Engineer: The target is a cytochrome c domain-containing protein.

Target sequence: MRQIVLLSALLAGMCSGAFAQSDAKTDLYTVKDGYKVDANTMKGFRTWRAAACDRCHGANQEGMVGPSLVASLKVLTKEEFIKTVRDGRLEKGMQSFGTSQQVMDNIDHLYAYLKGRSDGAITRSKVEEIPQ

Starting minibinder: QLSYTAEEKAAARELLRLLERYGDLEAAFREFAELARRNGQPALYFVLAVLYYLKHRYPLEGVKAFFREMIAQ

Computed backbone of the complex, before any changes:
């Protein structure tokens, strides 16, 4: 008797969405293989890292001392996101990025990256640029 | 997330001094938030966010103990 059934029970994928390997294209982003993104969305990821957003929101945007961005962006509009990042919420411990040229110049791209994460279209926090 | 930078530990020392001086989470939070706003340093904002998180979950002595532990790492 062969014990083939046991091998299928040990796939402990953290991302179990049906589209983990799917491509996606919206007006915000293009995603290939779940982790390759268009150039503008790649700027969003670079901005995420440069602003150290992960220090409070977690490396996978799942929340830490700051709230989950994966959850928050299911309900926040783009305009609400931009206002929150620009103005901050110091009374809740979130700094303003309104004086950061890098963040403000790339705020649309930052939104695209994080929205792609929240939508499940981007299946990994670390992304690569789609080859030209 | 157990690794803290030297700058974050220094910010935590400043916050701990405020917590000990004021004996009050809200007063220390407001003073530290203003310090972070004036200086703009990332480590100050990180420690401010940690304080916001903790002050809603623990009493003053628990919050102080957390920051003593952070500094000791």
């Amino acid at each position: 008797m062969r014990q083939i059934v046991l091998l299928s029970a040990l796939l402990a994928g953290m991302c179990s969405g049906a589209f983990a390997q799917s491509d996606a294209k919206t007006d915000l982003y293009t995603v290939k293989d779940g982790y390759k993104v268009d150039a503008n969305t790649m700027k969003g990821f670079r901005t995420w890292r440069a602003a150290a957003c992960d220090r409070c929101h977690g490396a996978n945007q799942e929340g830490m001392v700051g709230p989950s961005l994966v959850a928050s962006l299911k309900v926040l509009t783009k305009e609400e996101f931009i206002k929150t990042v620009r103005d901050g919420r110091l009374e809740k411990g979130m700094q303003s990025f309104g004086t950061s040229q890098q963040v403000m110049d790339n705020i649309d791209h930052l939104y695209a990256y994080l929205k792609g994460r929240s939508d499940g279209a981007i299946t990994r926090s670390k992304v690569e640029e789609i080859p030209q | 997330q157990l690794s803290y930078t030297a700058e974050e530990k220094a910010a935590a020392r400043e916050l701990l001094r405020l917590l000990e001086r004021y004996g009050d989470l809200e007063a220390a939070f407001r003073e530290f938030a203003e310090l972070a706003r004036r200086n703009g340093q990332p480590a100050l904002y990180f420690v401010l966010a940690v304080l916001y998180y903790l002050k809603h979950r623990y009493p003053l002595e628990g919050v102080k103990a957390f920051f003593r532990e952070m500094i000791a790492q």

Analyst: All structures here are modelled, so every effect on binding is a prediction rather than a measurement.

Engineer: The first trial puts leucine in place of the binder's Gln1, lysine in place of Arg37 and phenylalanine in place of Leu48. Gln1 makes no lasting contact, Arg37 rests on the target's Leu90, and Leu48 meets both Leu90 and Gly93. What happens?

Analyst: Computed binding goes down. Lys37 and Phe48 keep those partners. The binder's Leu2 gains the target's Met64 and its Tyr52 gains Gly93, but its Tyr45 loses Leu90. The bulkier ring may disturb neighbouring packing, though no substitution is isolated.

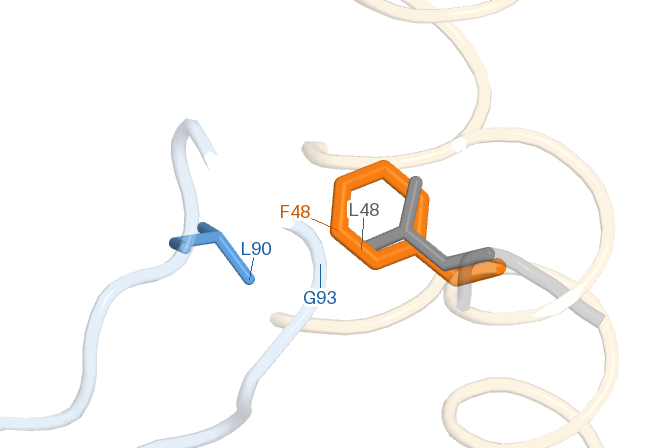
Phenylalanine in place of Leu48 beside the target's Leu90 and Gly93, with the old side chain gray, the new one orange and target residues blue. Throughout, dashed lines are the polar contacts of just the one model drawn; the text goes by what most predictions agree on, which may be fewer bonds.

Engineer: What about methionine in place of Tyr4, glutamine in place of Glu8 and leucine in place of Phe46? All three meet the target's Arg55: Tyr4 lightly, Glu8 through a salt bridge, Phe46 by packing.

Analyst: The variant scores far below the starting design, with no reliable binding arrangement. Removing a negative charge and two aromatic rings probably leaves Arg55 poorly held.

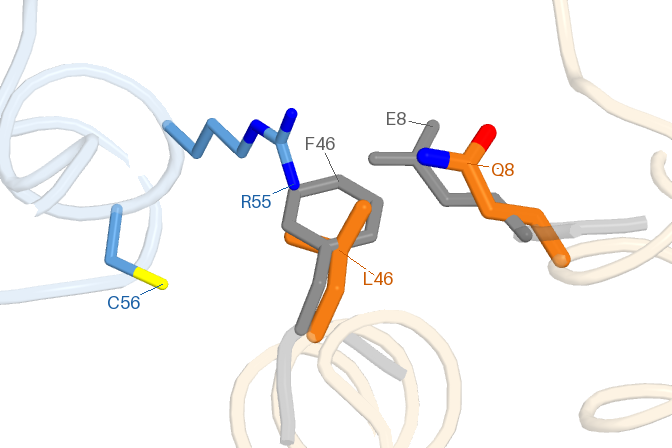
Leucine in place of Phe46 and glutamine in place of Glu8, with the target's Arg55 and Cys56.

Engineer: Next come glycine in place of Gln1, leucine in place of Ala33 and leucine in place of Lys64. Only Ala33, in helix 2, has a steady partner, the target's Leu90.

Analyst: The set is predicted to be neutral and is not kept. Leu33 reaches the target's Leu90 and Glu91, and the binder shifts. Its Ala49 settles against Gly93, while its Phe29 loses Glu91 and its Leu48 loses Gly93. Gains and losses may cancel.

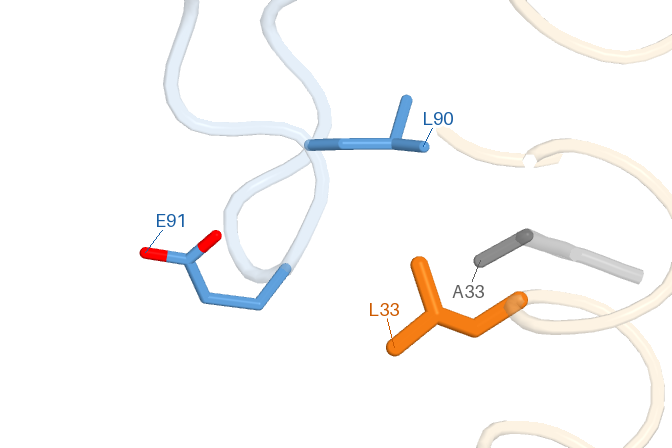
Leucine in place of Ala33, with the target's Leu90 and Glu91.

Engineer: Suppose we use leucine in place of Glu8, arginine in place of Phe29 and serine in place of Tyr45. Glu8 pairs with the target's Arg55, Phe29 leans on Glu91, and Tyr45 covers Leu90 and Gln95.

Analyst: Computed binding drops sharply, and the binder's placement becomes uncertain. The salt bridge and two packing rings go together, so any could be responsible.

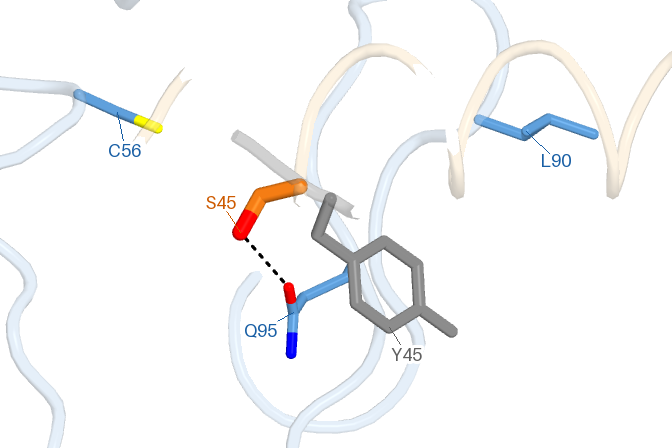
Serine in place of Tyr45, with the target's Cys56, Leu90 and Gln95.

Engineer: And tryptophan in place of Glu8 alone, in helix 1, where the salt bridge to the target's Arg55 starts?

Analyst: That is predicted to be strongly deleterious. Trp8 lies against Arg55, but the salt bridge is gone, as is the backbone hydrogen bond from the binder's Ser3. An aromatic ring can pack against arginine, yet here it apparently cannot replace a negative charge.

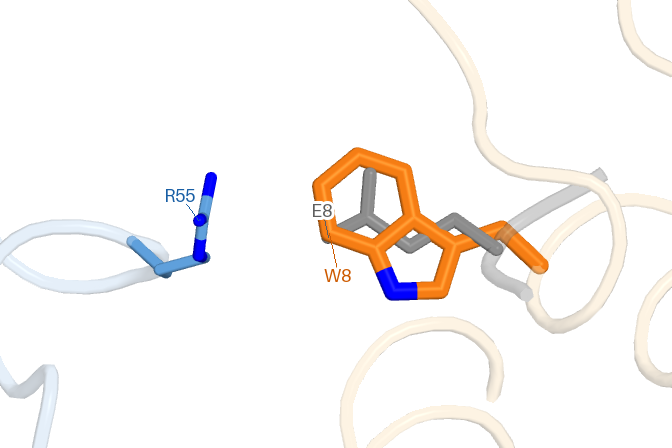
Tryptophan in place of Glu8, with the target's Arg55.

Engineer: Consider threonine in place of Glu8, aspartate in place of Phe46 and phenylalanine in place of Ala49. The first two hold the target's Arg55, while Ala49 grazes Cys56, Val65 and Gly93.

Analyst: This scores far below the starting design and yields no trustworthy complex. Asp46 evidently fails to make up for the lost charge, and a large ring at 49 may crowd the interface.

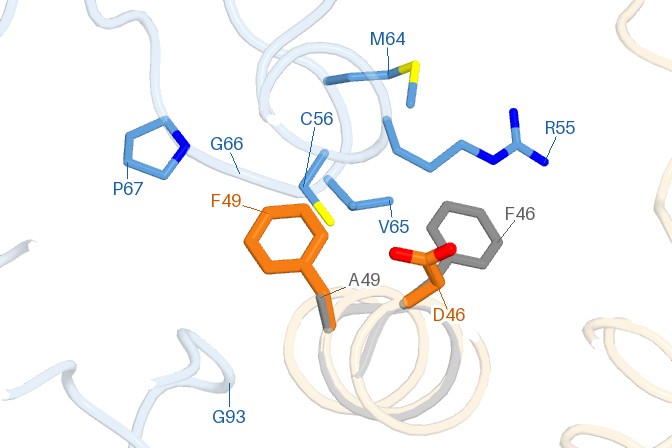
Phenylalanine in place of Ala49 and aspartate in place of Phe46, laid onto the earlier design's pose, near target residues including Arg55, Cys56, Val65 and Gly93.

Engineer: How about leucine in place of Glu8, tryptophan in place of Phe29 and phenylalanine in place of Tyr53? The originals contact the target's Arg55, Glu91 and Val65, respectively.

Analyst: Computed binding falls steeply, and the docking is unresolved. Losing the acid at 8 could be enough, so this says little about the aromatic swaps.

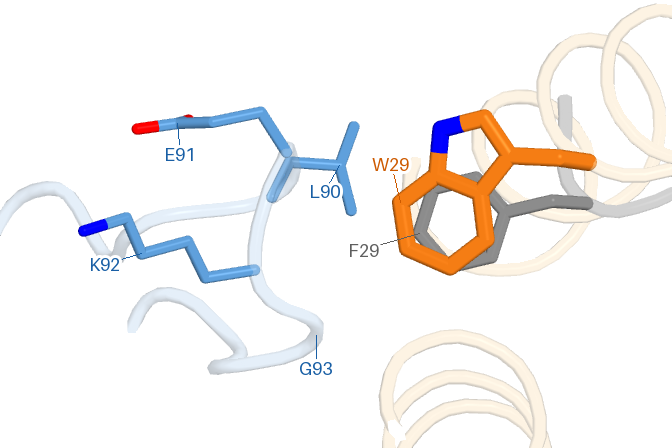
Tryptophan in place of Phe29, with the target's Leu90, Glu91, Lys92 and Gly93.

Engineer: What does alanine in place of Leu15 do? That helix 1 residue has no consistent contact with the target.

Analyst: Computed binding goes up, making this the best design so far. Ala15 has no target partner either, so the contacts do not explain the gain.

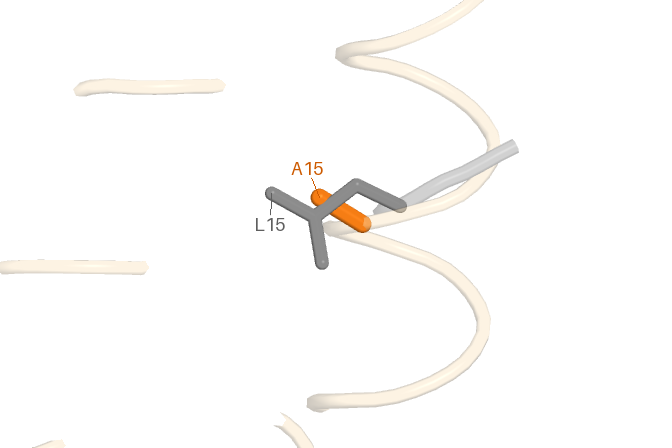
Alanine in place of Leu15, with no target residue close enough to show.

Engineer: With Ala15 carried forward, helix 3 gets glutamine in place of Pro42, histidine in place of Tyr45 and threonine in place of Val50. Pro42 has no regular partner, Tyr45 covers the target's Leu90 and Gln95, and Val50 meets Val65.

Analyst: The combination is predicted to be beneficial, and all three stay. Gln42 brushes the target's Arg55, His45 keeps Gln95 but not Leu90, and Thr50, similar in shape to valine, retains Val65. Polar side chains may suit the surface around Arg55 and Gln95, but the credit cannot be divided.

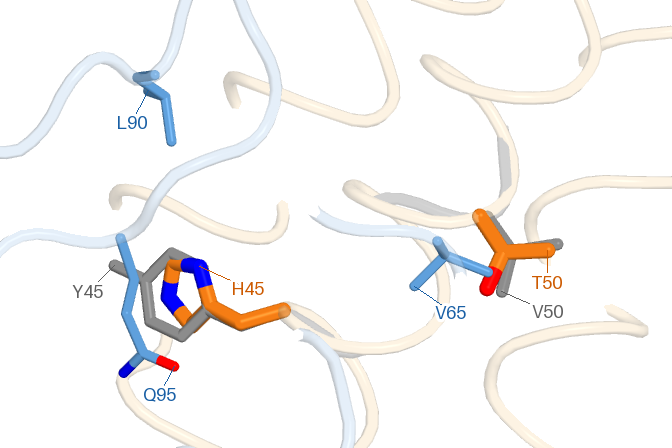
Histidine in place of Tyr45 and threonine in place of Val50, with the target's Val65, Leu90 and Gln95.

Engineer: Now take phenylalanine in place of Tyr4, a loop residue that just skims the target's Arg55.

Analyst: It scores level with the best design so far, so tyrosine remains. Phe4 makes the same faint contact, suggesting that the hydroxyl contributes little.

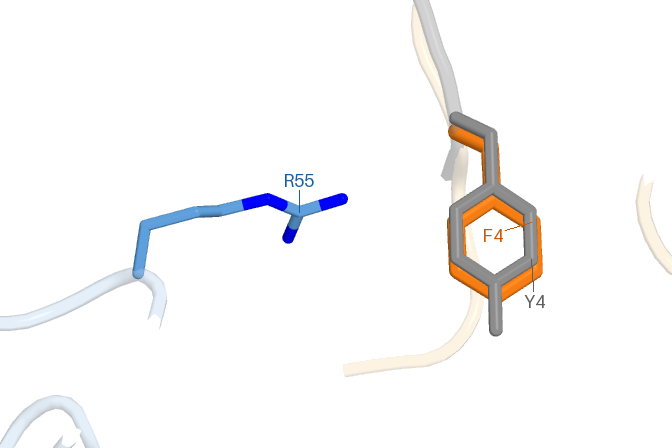
Phenylalanine in place of Tyr4, with the target's Arg55.

Engineer: And histidine in place of Phe46, the helix 3 ring lying against the target's Arg55?

Analyst: Computed binding goes down a long way. His46 still meets Arg55, so contact alone is insufficient. The smaller, more polar ring probably offers poorer hydrophobic packing.

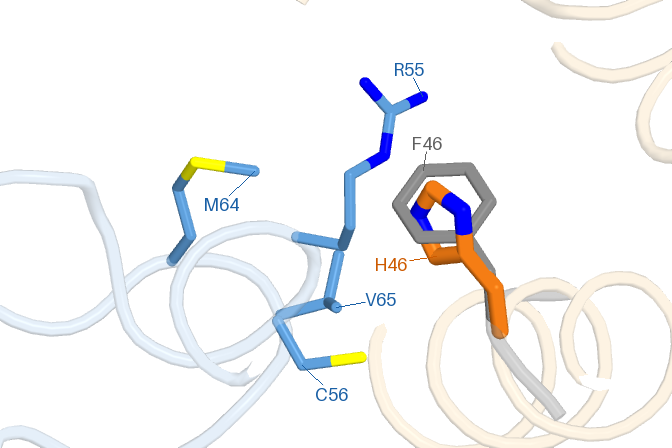
Histidine in place of Phe46, with the target's Arg55, Cys56, Met64 and Val65.

Engineer: This trial has isoleucine in place of Leu2, arginine in place of Ser3, glutamate in place of Ala6 and glutamate in place of His56. Only Ser3 engages the target, through a backbone hydrogen bond to Arg55.

Analyst: It scores above the best design so far, and all four are carried forward. Arg3 preserves the backbone bond, which needs no particular side chain, and the others form no lasting contacts. The contacts leave this gain unexplained.

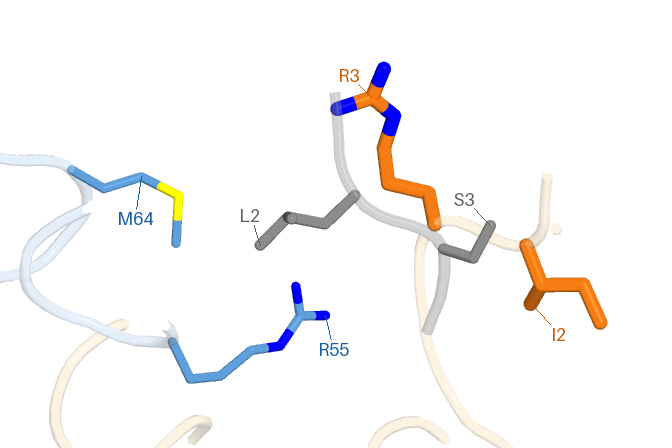
Arginine in place of Ser3 and isoleucine in place of Leu2, with the target's Arg55 and Met64.

Engineer: What about serine in place of Arg3, glutamate in place of Tyr4 and aspartate in place of Glu8? These currently give the target's Arg55 a backbone hydrogen bond, a light touch and a salt bridge.

Analyst: Together they are predicted to be deleterious. Glu4 and Asp8 both form salt bridges with Arg55, and the binder's Gln42 adds a hydrogen bond, but the backbone bond disappears. Serine makes that bond in the starting design, so the new acids may be altering the local geometry. More charge pairs need not help.

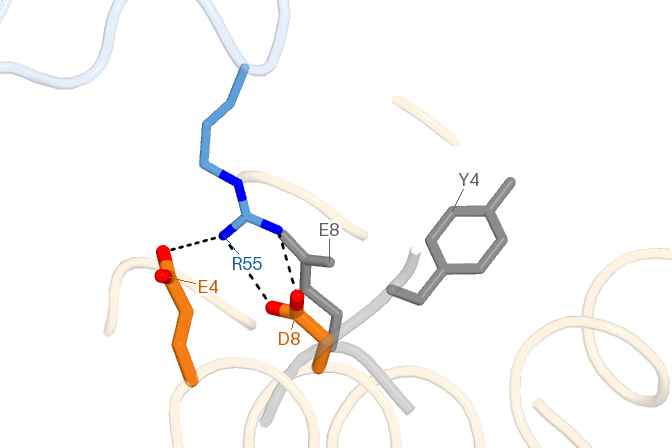
Aspartate in place of Glu8 and glutamate in place of Tyr4, with the target's Arg55.

Engineer: Does proline in place of Ala27 matter? It sits in helix 2, without a steady target partner.

Analyst: Computed binding is essentially unchanged, and alanine stays. Pro27 also lies off the interface. Proline often disrupts helices, but appears tolerated here.

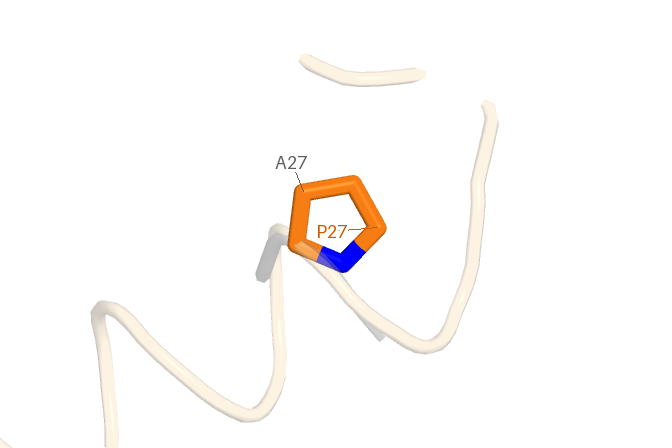
Proline in place of Ala27, with no target residue near enough to draw.

Engineer: Then there is leucine in place of Ala33, methionine in place of Gln42 and glycine in place of Ala49. Ala33 rests on the target's Leu90, Gln42 skims Ala52 and Arg55, and Ala49 grazes Cys56, Val65 and Gly93.

Analyst: The variant scores well below the best design so far. Leu33 adds the target's Glu91, Met42 leaves Arg55 and brushes Ala51, Ala52 and Gln95, and Gly49 loses Cys56. Since Leu33 appears in an earlier neutral set, the other two are likelier causes. Glycine, for instance, can loosen a helix.

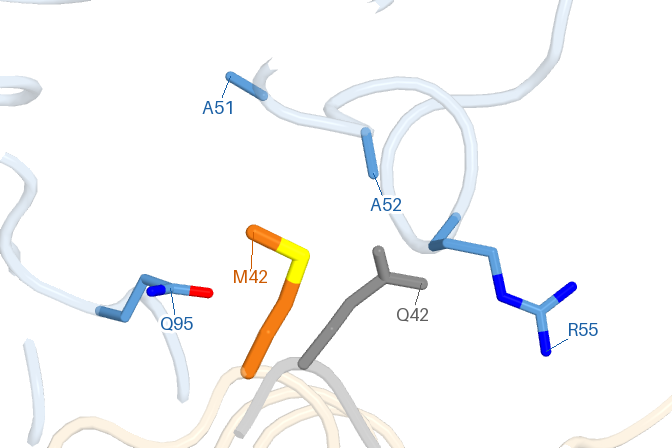
Methionine in place of Gln42, with the target's Ala51, Ala52, Arg55 and Gln95.

Engineer: What follows from leucine in place of Tyr52, whose ring in helix 3 lies along the target's Glu91 and Lys92?

Analyst: Computed binding plunges. Leu52 keeps only Lys92, and the binder's Phe29, Ala33 and Leu48 lose their contacts with Glu91, Leu90 and Gly93, respectively. The broad ring seems to seat this whole target loop against the binder.

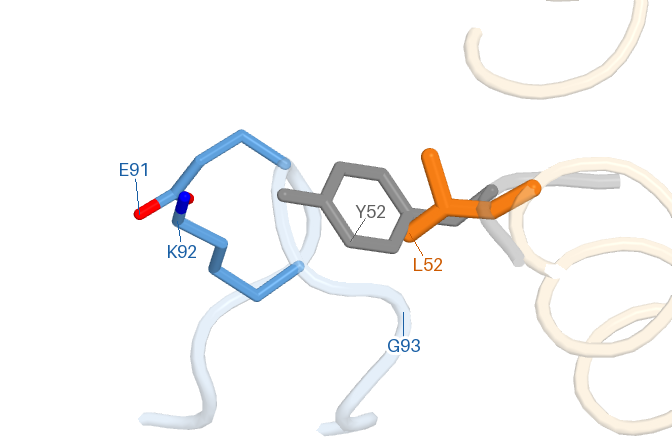
Leucine in place of Tyr52, with the target's Glu91, Lys92 and Gly93.

Engineer: And methionine in place of Phe46, which now touches the target's Arg55 and Val65?

Analyst: It is predicted to be deleterious, though less so than histidine. Met46 keeps Arg55 and trades Val65 for Cys56, while the binder's Ile2 gains Met64. Methionine preserves hydrophobic character, but probably fits less well than a flat ring.

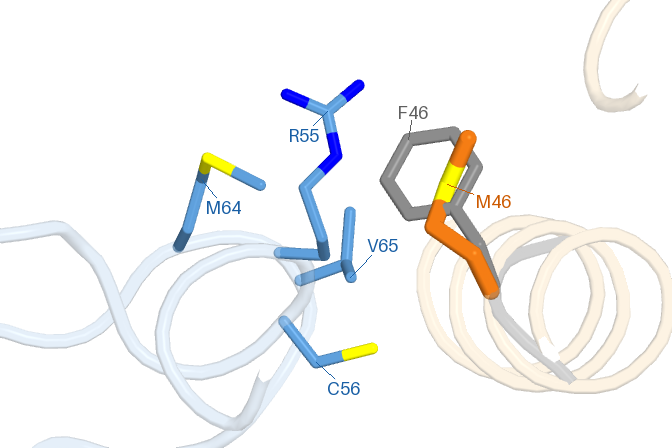
Methionine in place of Phe46, with the target's Arg55, Cys56, Met64 and Val65.

Engineer: Take serine in place of Ala33, glutamine in place of Arg37 and leucine in place of His45. The first two sit against the target's Leu90, and His45 against Gln95.

Analyst: Computed binding goes down markedly. Ser33 only grazes Leu90, Gln37 and Leu45 keep their partners, and the binder's Ile2 picks up Met64. Polar serine may suit Leu90 poorly, and leucine may suit Gln95 poorly, but neither is tested alone.

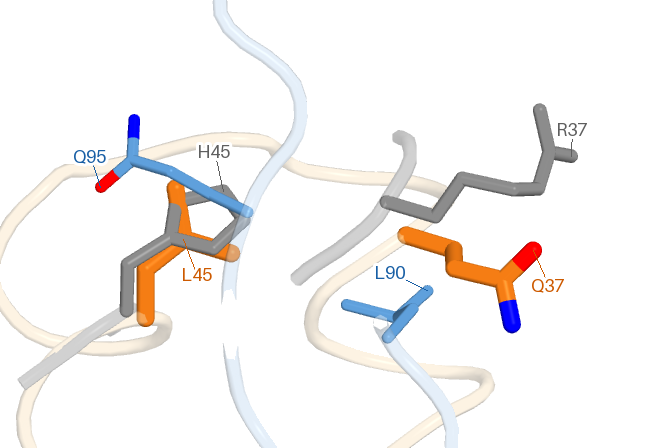
Leucine in place of His45 and glutamine in place of Arg37, with the target's Leu90 and Gln95.

Engineer: Which design comes out best overall?

Analyst: The one carrying Ile2, Arg3, Glu6, Ala15, Gln42, His45, Thr50 and Glu56. Its computed binding is far above the starting design's, and its interface is predicted with confidence.

Final sequence: QIRYTEEEKAAAREALRLLERYGDLEAAFREFAELARRNGQQALHFVLATLYYLKERYPLEGVKAFFREMIAQ

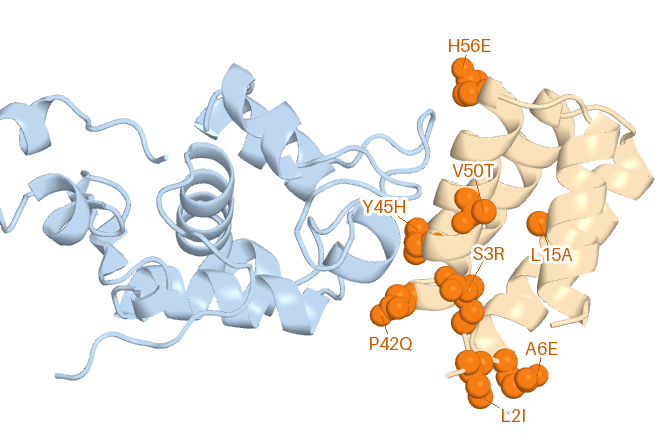
The final complex, with the target pale blue, the binder pale orange and side chains that differ from the start as orange spheres.

Engineer: So what does this target want from a binder?

Analyst: The predictions favor surrounding the target's Arg55 with glutamate at binder position 8, phenylalanine at 46 and a backbone hydrogen bond from position 3. Along the target's loop from Leu90 to Gln95, they favor a broad ring at binder position 52, here tyrosine, supported by Phe29, Ala33, Arg37, His45 and Leu48. The binder's Thr50 and Tyr53 join Phe46 against the target's Val65. Alanine at 49 looks prudent, though it and these supporting residues are only varied in combination.

The predictions argue against removing the charge at 8, putting a polar or flexible side chain at 46, or trading the ring at 52 for leucine. Extra salt bridges or contacts do not reliably raise computed binding, while substitutions away from the interface sometimes do.